# Side-chain swaps in a nanobody against dihydrofolate reductase

The target was dihydrofolate reductase from Eubacteriales.

Target sequence: MDVEYRYDWKLIACVDDHWGIGRQGQLLVDIPADKKAFKAHTIGKIVVGGRKTMEGLPGARALPDRTNIVLSTDETYCFEGAQVLHSLQELKQYVKQYPGQEVYVIGGEEVYRLLLPYCDTAYITKVHRQYEADAYFPNLDESQDWEICEQSFLQKDPQQNVIYEFITYQRIQ

Starting nanobody (both chains are numbered sequentially, not by an antibody scheme): DVQLQASGGGSVQAGGSLRLSCVASQNNPRPYYFGWYRQVPGSQRERVALIGQGLTDYAGSVEGRFTISRDNAKNSIYLQMNNLKPEDSAVYYCRARGRRTYWGQGTQVTVSS

A model of the two together, with the target as the first chain:
């Protein structure tokens, strides 16, 4: 553990039974309660996503009322309404300019994996179904570094006919 | 910690029935809900059924044929499997979800045509 500096970034994701998050750049399932929770967590905050995640947003547009950051190694990549950064070091320097602002990692798989060590909280919508997925979130239930600190009751989405819950994971010490 | 002991697997011809049982012990803290999962070699475990908090849910492939139930007095969870098909052959696992996830040992179900 690095005791000299502790990052407090957050992750937010909607996952299926096998921690799947997407297929071909799209979410696996559309649950209105999940969209509301995502907005409630992220409005007014910094959001960080990879190219495919940002291009998969509605209308392929930056999220309104949030500071949008796209991580991409392509030095020529641009995305209207977002700051494109090319490395973890650039991201760290950019975030330092906004002390007190919360940072939310919104995907995809590679960005979740890269940034997980800098996060202390994960807001997970767990959907109790298995979908065909090609992108995944790290399985926090099998991690020795994460534990559940808050968990909603099970809820049923009538349109998708699926059971889901909200789970907050916290990094263990 | 929750300890789960699953039983009731076996061999049956297509169209037959089996009842799986899962006994939960060491119930501190008490699980929020339970489920049954199954796995064929080379594949991920798939959810078959879920019960708890006033809800039940089933995978589409088993709906209408399988019934999950719970007997709180016996700390037991059951899966009644009717009209079994060869594609239902798998190792079946029970699962408890509380602050942590707990798995039972598997019980083999084999359905021959």
């Amino acid at each position: 553990m690095d005791v000299e500096y502790r990052y407090d970034w957050k992750l937010i994701a909607c996952v299926d039974d096998h921690w799947g998050i997407g297929r071909q750049g799209q979410l696996l399932v559309d649950i209105p309660a999940d969209k509301k929770a995502f907005k409630a967590h992220t409005i007014g905050k910094i959001v960080v996503g990879g190219r495919k995640t940002m291009e998969g947003l509605p209308g392929a547009r930056a999220l309104p009322d949030r500071t949008n950051i796209v991580l991409s190694t392509d030095e020529t990549y641009c995305f209207e309404g977002a700051q494109v950064l090319h490395s973890l070091q650039e991201l760290k320097q950019y975030v330092k300019q906004y002390p007190g602002q919360e940072v939310y990692v919104i995907g995809g798989e590679e960005v979740y994996r890269l940034l997980l060590p800098y996060c202390d909280t994960a807001y997970i919508t767990k959907v109790h179904r298995q979908y065909e997925a090609d992108a995944y979130f790290p399985n926090l239930d099998e991690s020795q570094d994460w534990e559940i600190c808050e968990q909603s009751f099970l809820q049923k989405d009538p349109q998708q006919n699926v059971i889901y819950e909200f789970i907050t994971y916290q990094r263990i010490q | 910690d929750v300890q789960l002991q699953a039983s009731g697997g076996g061999s049956v011809q297509a169209g037959g029935s089996l009842r799986l049982s899962c006994v939960a012990s060491q119930n501190n803290p008490r699980p929020y809900y339970f489920g049954w999962y199954r796995q064929v070699p080379g594949s991920q475990r798939e959810r078959v059924a879920l019960i708890g908090q006033g809800l039940t849910d089933y995978a589409g492939s088993v709906e209408g044929r399988f019934t999950i139930s719970r007997d709180n007095a016996k700390n037991s969870i059951y899966l009644q499997m009717n009209n079994l098909k060869p594609e239902d052959s798998a190792v079946y696992y029970c699962r408890a979800r509380g602050r942590r996830t707990y798995w039972g040992q598997g019980t083999q179900v084999t359905v021959s045509s």

All structures here were computer models, and the effects on binding were predicted from them rather than measured.

## L55I

In the nanobody's CDR2, L55 rested against the target's L154. Swapping it for isoleucine left the ranking about the same, so the starting design remained the running best. I55 kept that contact and also reached the target's I163, which suggested that either branched hydrocarbon could serve here.

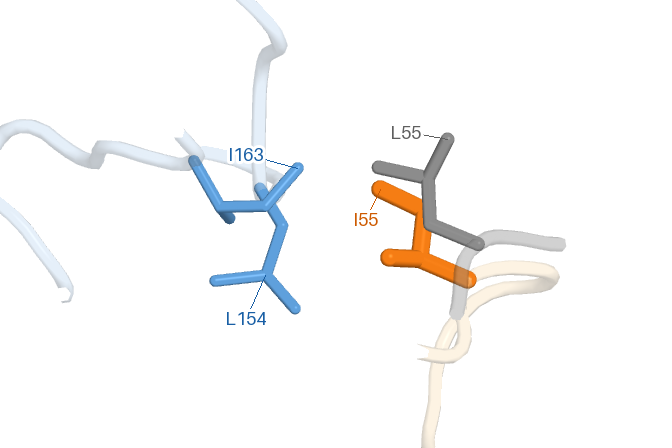
The L55I swap, with the old side chain in gray, the new one in orange and target residues L154 and I163 in blue. Only one of the repeated predictions is pictured each time, with dashes for its possible hydrogen bonds; the text counts only contacts that most of the models share.

## G98A and T101V

This mutant changed two CDR3 residues: G98, which grazed the target's I148 and Q151, and T101, which grazed its D141. The pair was expected to enhance affinity and became the running best.

A98 stayed at the fringe of the interface, while V101 packed against D141. Closer packing or a stiffer loop without glycine may have helped, but neither swap was tested alone.

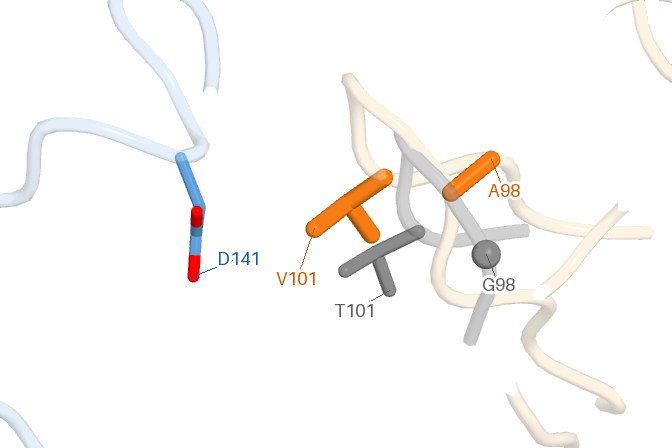
G98A and T101V, shown with target residue D141.

## L55F and R97T

The binder's L55 lay against target L154, while R97 in CDR3 formed a salt bridge with target D141, touched I148 and hydrogen-bonded to Y169. With phenylalanine and threonine in their places, the mutant ranked far lower and was dropped.

F55 contacted L154 and I163, but the short, neutral T97 only brushed I148 and Q151. Losing arginine's charge and reach was the likelier cause, though the phenylalanine could have contributed.

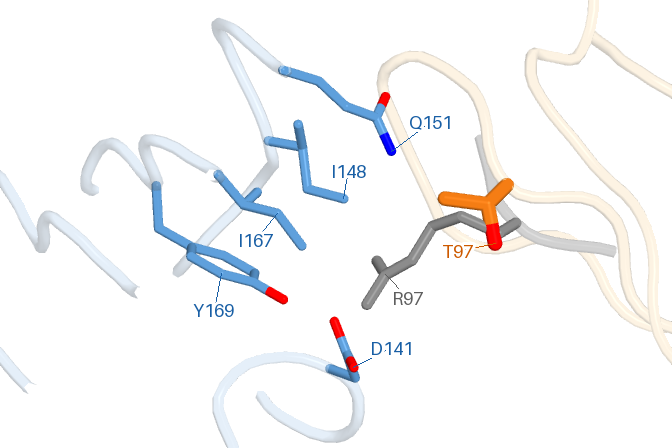
The R97T swap among target residues D141, I148, Q151, I167 and Y169.

## Y33G

Y33 in CDR1 sat against the target's H128, L154 and E165 and hydrogen-bonded to E165. The predicted effect of replacing it with glycine was strongly negative, and the running best stood.

The mutant could not be placed reliably on the target, leaving no contacts to compare. Removing the whole side chain plausibly opened a gap and loosened the loop.

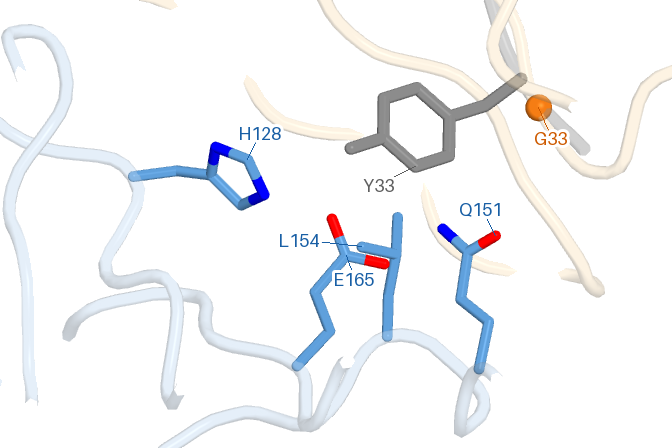
The Y33G site with target residues H128, Q151, L154 and E165.

## Y33F and G52I

Here Y33 lost its hydroxyl, the group suited to bonding with target E165, and G52 in CDR2, which had only skimmed target L154, became isoleucine. Together the swaps were expected to reduce affinity sharply, and neither was kept.

Again no dependable binding mode emerged. The missing hydroxyl might have mattered, or a bulky residue in place of glycine might have distorted CDR2; this mutant could not separate the two.

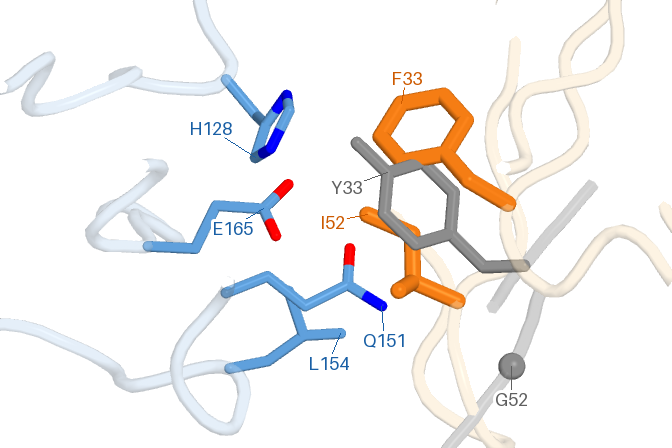
Y33F and G52I beside target residues H128, Q151, L154 and E165.

## L55I with A98 and V101 in place

L55, still in contact with target L154, was swapped for isoleucine again, now with the altered CDR3. The predicted effect was neutral, so leucine stayed.

I55 preserved the L154 contact, and the binder's R100 picked up a salt bridge to target E147 without evident benefit. The two isomers again looked interchangeable.

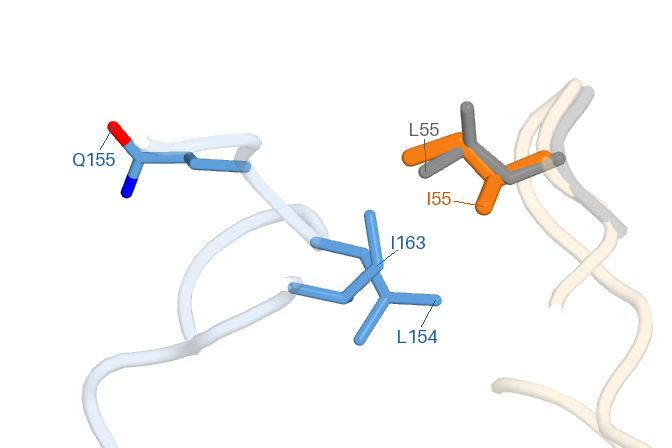
L55I near target residues L154, Q155 and I163.

## L55R

Arginine next replaced the same leucine beside target L154. This mutant ranked lower than the running best and was set aside.

R55 touched the target's L154 and Q155 and hydrogen-bonded to the L154 backbone. That bond probably failed to repay the cost of drawing a charged group out of water and onto a partly hydrophobic patch.

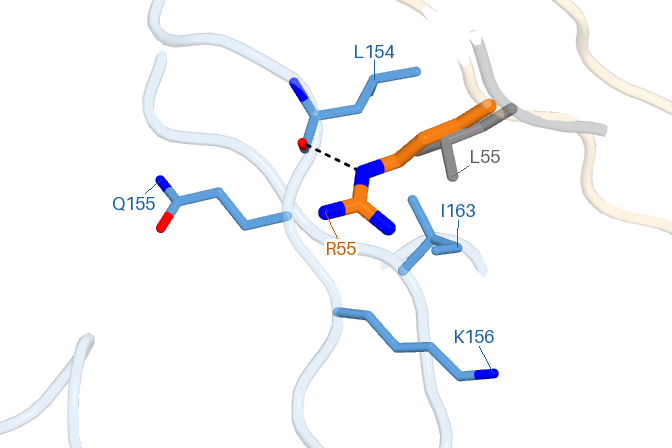
L55R with target residues L154, Q155, K156 and I163.

## D57N

D57 in CDR2 leaned on the target's I163, and asparagine offered a similar shape without the charge. Predicted affinity hardly moved, and the swap was not adopted.

N57 still met I163. Elsewhere, binder E46 gained a hydrogen bond to target H18, and binder Y33 lost contact with target H128. The charge at 57 seemed to matter little in this pose.

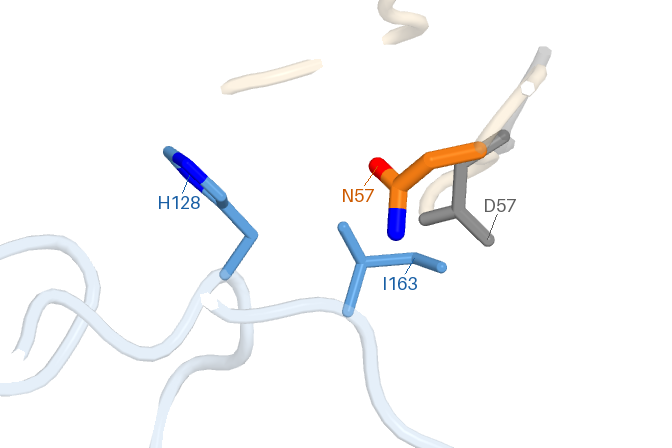
D57N alongside target residues H128 and I163.

## Y32I

In CDR1, Y32 packed against the target's Q151. An isoleucine there ranked about level with the running best, which kept its tyrosine.

I32 scarcely reached Q151, but the binder's R97 now lay against that residue. Either the ring contributed little in this arrangement or the arginine made up for it.

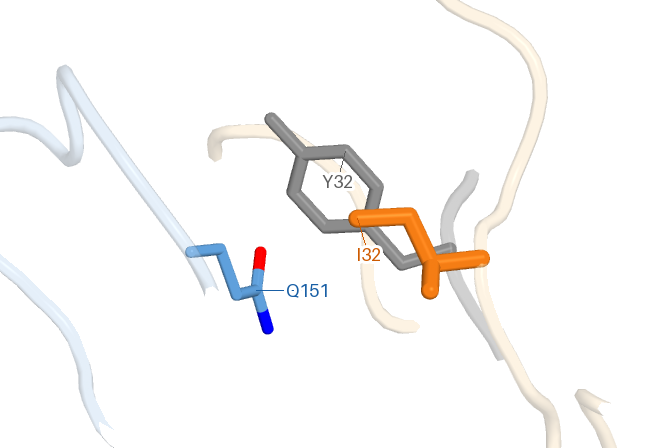
Y32I next to target residue Q151.

## Y33L

Leucine replaced Y33, the CDR1 residue that covered target H128, L154 and E165 and hydrogen-bonded to the last. The predicted effect was positive, and L33 joined A98 and V101 in the running best.

L33 touched only L154. The binder's R97 traded its bonds to target D141 and Y169 for a salt bridge with E165 and a hydrogen bond to Q151, while binder E46 bonded to target H18. Leucine probably preserved hydrophobic contact that glycine could not supply, while freeing E165 for a charged partner.

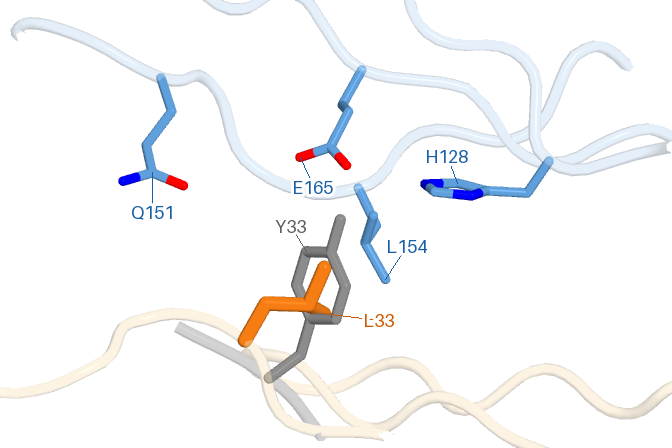
Y33L among target residues H128, Q151, L154 and E165.

## R97G and R99K

Two CDR3 arginines changed together. R97 had bonded to target E165 and Q151 and lain across I148 and I167; R99 had a salt bridge to target E147 and a backbone-to-backbone hydrogen bond with I148. The mutant ranked far lower, so both arginines stayed.

G97 made no lasting contact, and K99 only grazed E147 and I148. The nanobody shifted, losing framework contacts with target H18 and D17. As with the mutant containing R97T, removing R97 was a plausible cause, but a second swap clouded the comparison.

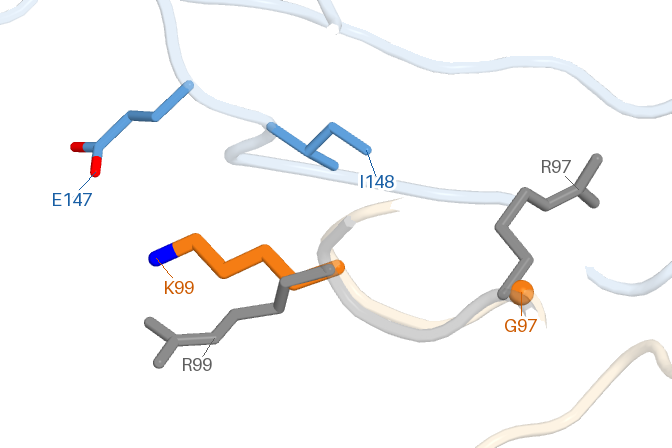
R97G and R99K near target E147 and I148, with the old binder overlaid on the new pose.

## L33N

L33, which rested on target L154, became asparagine, similar in size but polar. The swap was expected to reduce affinity and was discarded.

N33 kept the L154 contact and added a hydrogen bond to target E165. In CDR3, R97 regained its salt bridge to target D141 but lost its bond to Q151, and R95 lost a salt bridge to D141. An amide probably suited L154 less well than a hydrocarbon, and may have unsettled the neighboring polar network.

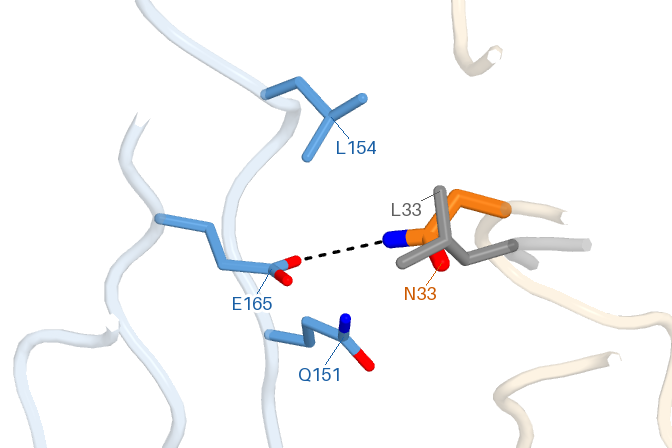
L33N with target residues Q151, L154 and E165.

## L33R and L55F

Both of these binder leucines contacted the target's L154. Turning them into arginine and phenylalanine had a large negative predicted effect, leaving the running best unchanged.

The modelled complex was too uncertain to interpret. A long, charged residue at 33 may have suited L154 poorly, but L55F had also appeared in another heavy loss and was never tested alone.

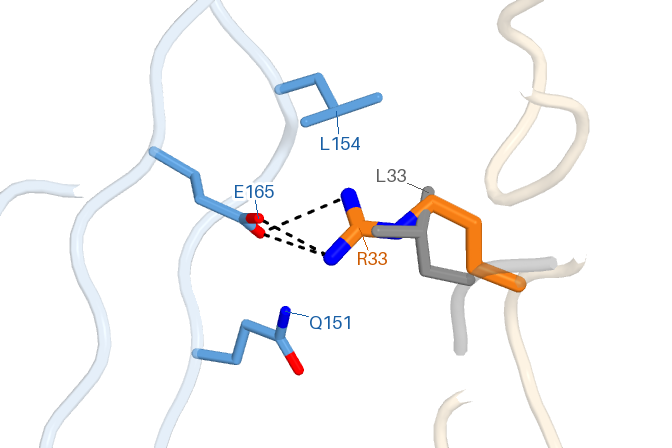
The L33R site beside target residues Q151, L154 and E165.

## R100N

R100 in CDR3 hydrogen-bonded to the target backbone at S143 and W146. With asparagine there, the mutant ranked higher and became the running best.

N100 itself only brushed target D141 and E142, but the nanobody settled into a different pose. Its Y32 now hydrogen-bonded to target Q151 and E165 and packed against L154, while its Q44 and E46 let go of target H18. Binder R99 now bonded to the S143 and W146 backbone. The gain probably came from this rearrangement more than from asparagine's own contacts.

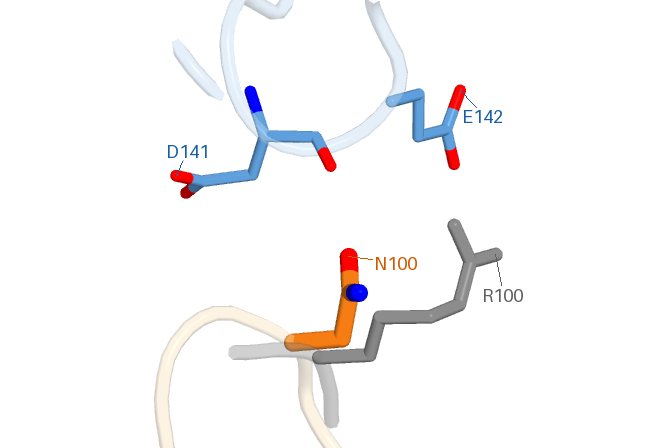
R100N near target D141 and E142, with the old binder superimposed on the new pose.

## R95I

In the new pose, R95 in CDR3 formed a salt bridge with the target's D17. Isoleucine in its place was expected to reduce affinity greatly, and arginine was retained.

I95 found no stable partner on the target. The salt bridges from binder R97 to D17 and from binder R99 to target D141 also disappeared, suggesting that R95 helped position the whole loop.

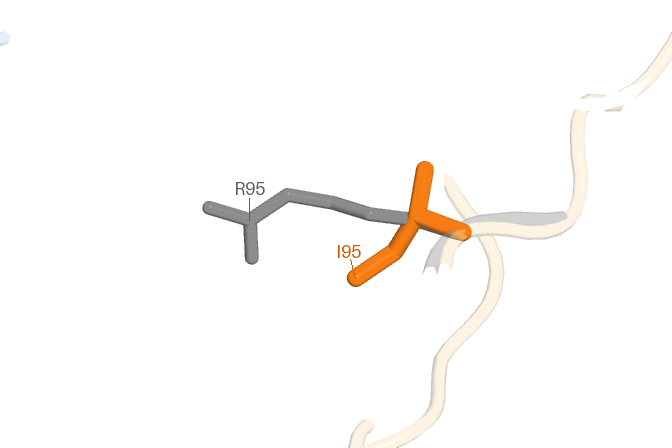
R95I, with the old binder laid over the new pose and no target residue near enough to draw.

## Y32K and L50M

Y32 was bonded to target Q151 and E165 and lay against L154, whereas L50 in CDR2 only skimmed target H128 and I163. Swapping in lysine and methionine made the mutant rank far lower, and it was not carried forward.

M50 packed against H128 and I163, but K32 hardly reached Q151. The pose shifted, and binder L33 lost H128 and L154, although framework R47 regained target D17 and H128. Y32 may have become important since the neutral Y32I swap, but lysine's charge or the methionine could also have been responsible.

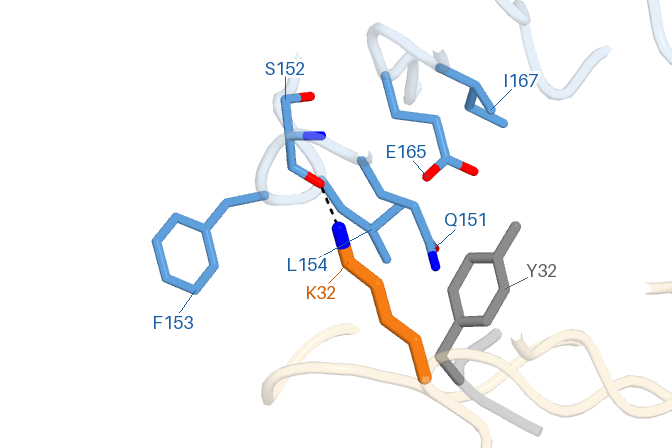
Y32K among target residues Q151, S152, F153, L154, E165 and I167.

## The final design

The overall best carried Y33L, G98A, R100N and T101V, and it ranked far higher than the start, with a confidently modelled interface.

Final sequence: DVQLQASGGGSVQAGGSLRLSCVASQNNPRPYLFGWYRQVPGSQRERVALIGQGLTDYAGSVEGRFTISRDNAKNSIYLQMNNLKPEDSAVYYCRARARNVYWGQGTQVTVSS

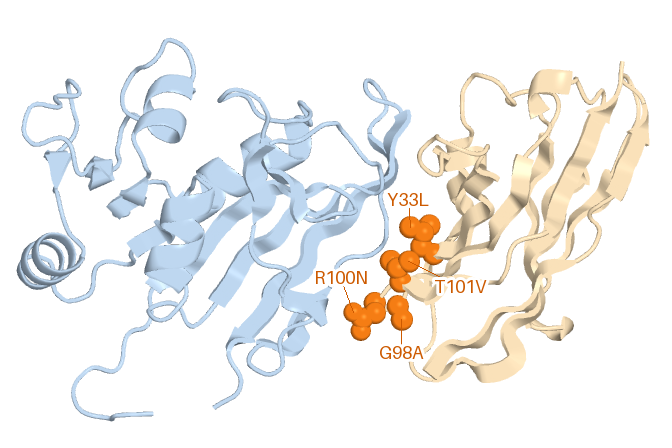
The final complex, with the target in pale blue, the binder in pale orange and side chains that differ from the start as orange spheres.

## What the predictions favored for this target

The predictions favored medium-sized hydrocarbon side chains around the target's L154. Leucine did best at binder position 33, ahead of tyrosine, asparagine and glycine. At 55, leucine and isoleucine were comparable, and arginine was worse. In the final pose, binder Y32 combined packing on L154 with hydrogen bonds to target Q151 and E165, a job suited to an aromatic ring with a polar tip.

The target's acidic residues were matched by CDR3 arginines: R95 and R97 paired with D17, and R99 with D141 and the nearby backbone. The evidence was cleanest for R95, the only one of the three swapped alone. Arginine was not preferred everywhere, since neutral asparagine did better at 100, and the small, nonpolar A98 and V101 were favored as a pair.

The predictions argued against removing the anchoring arginines, stripping position 33 of its side chain, or putting polar or charged groups at 33 and 55, even when these offered a new hydrogen bond.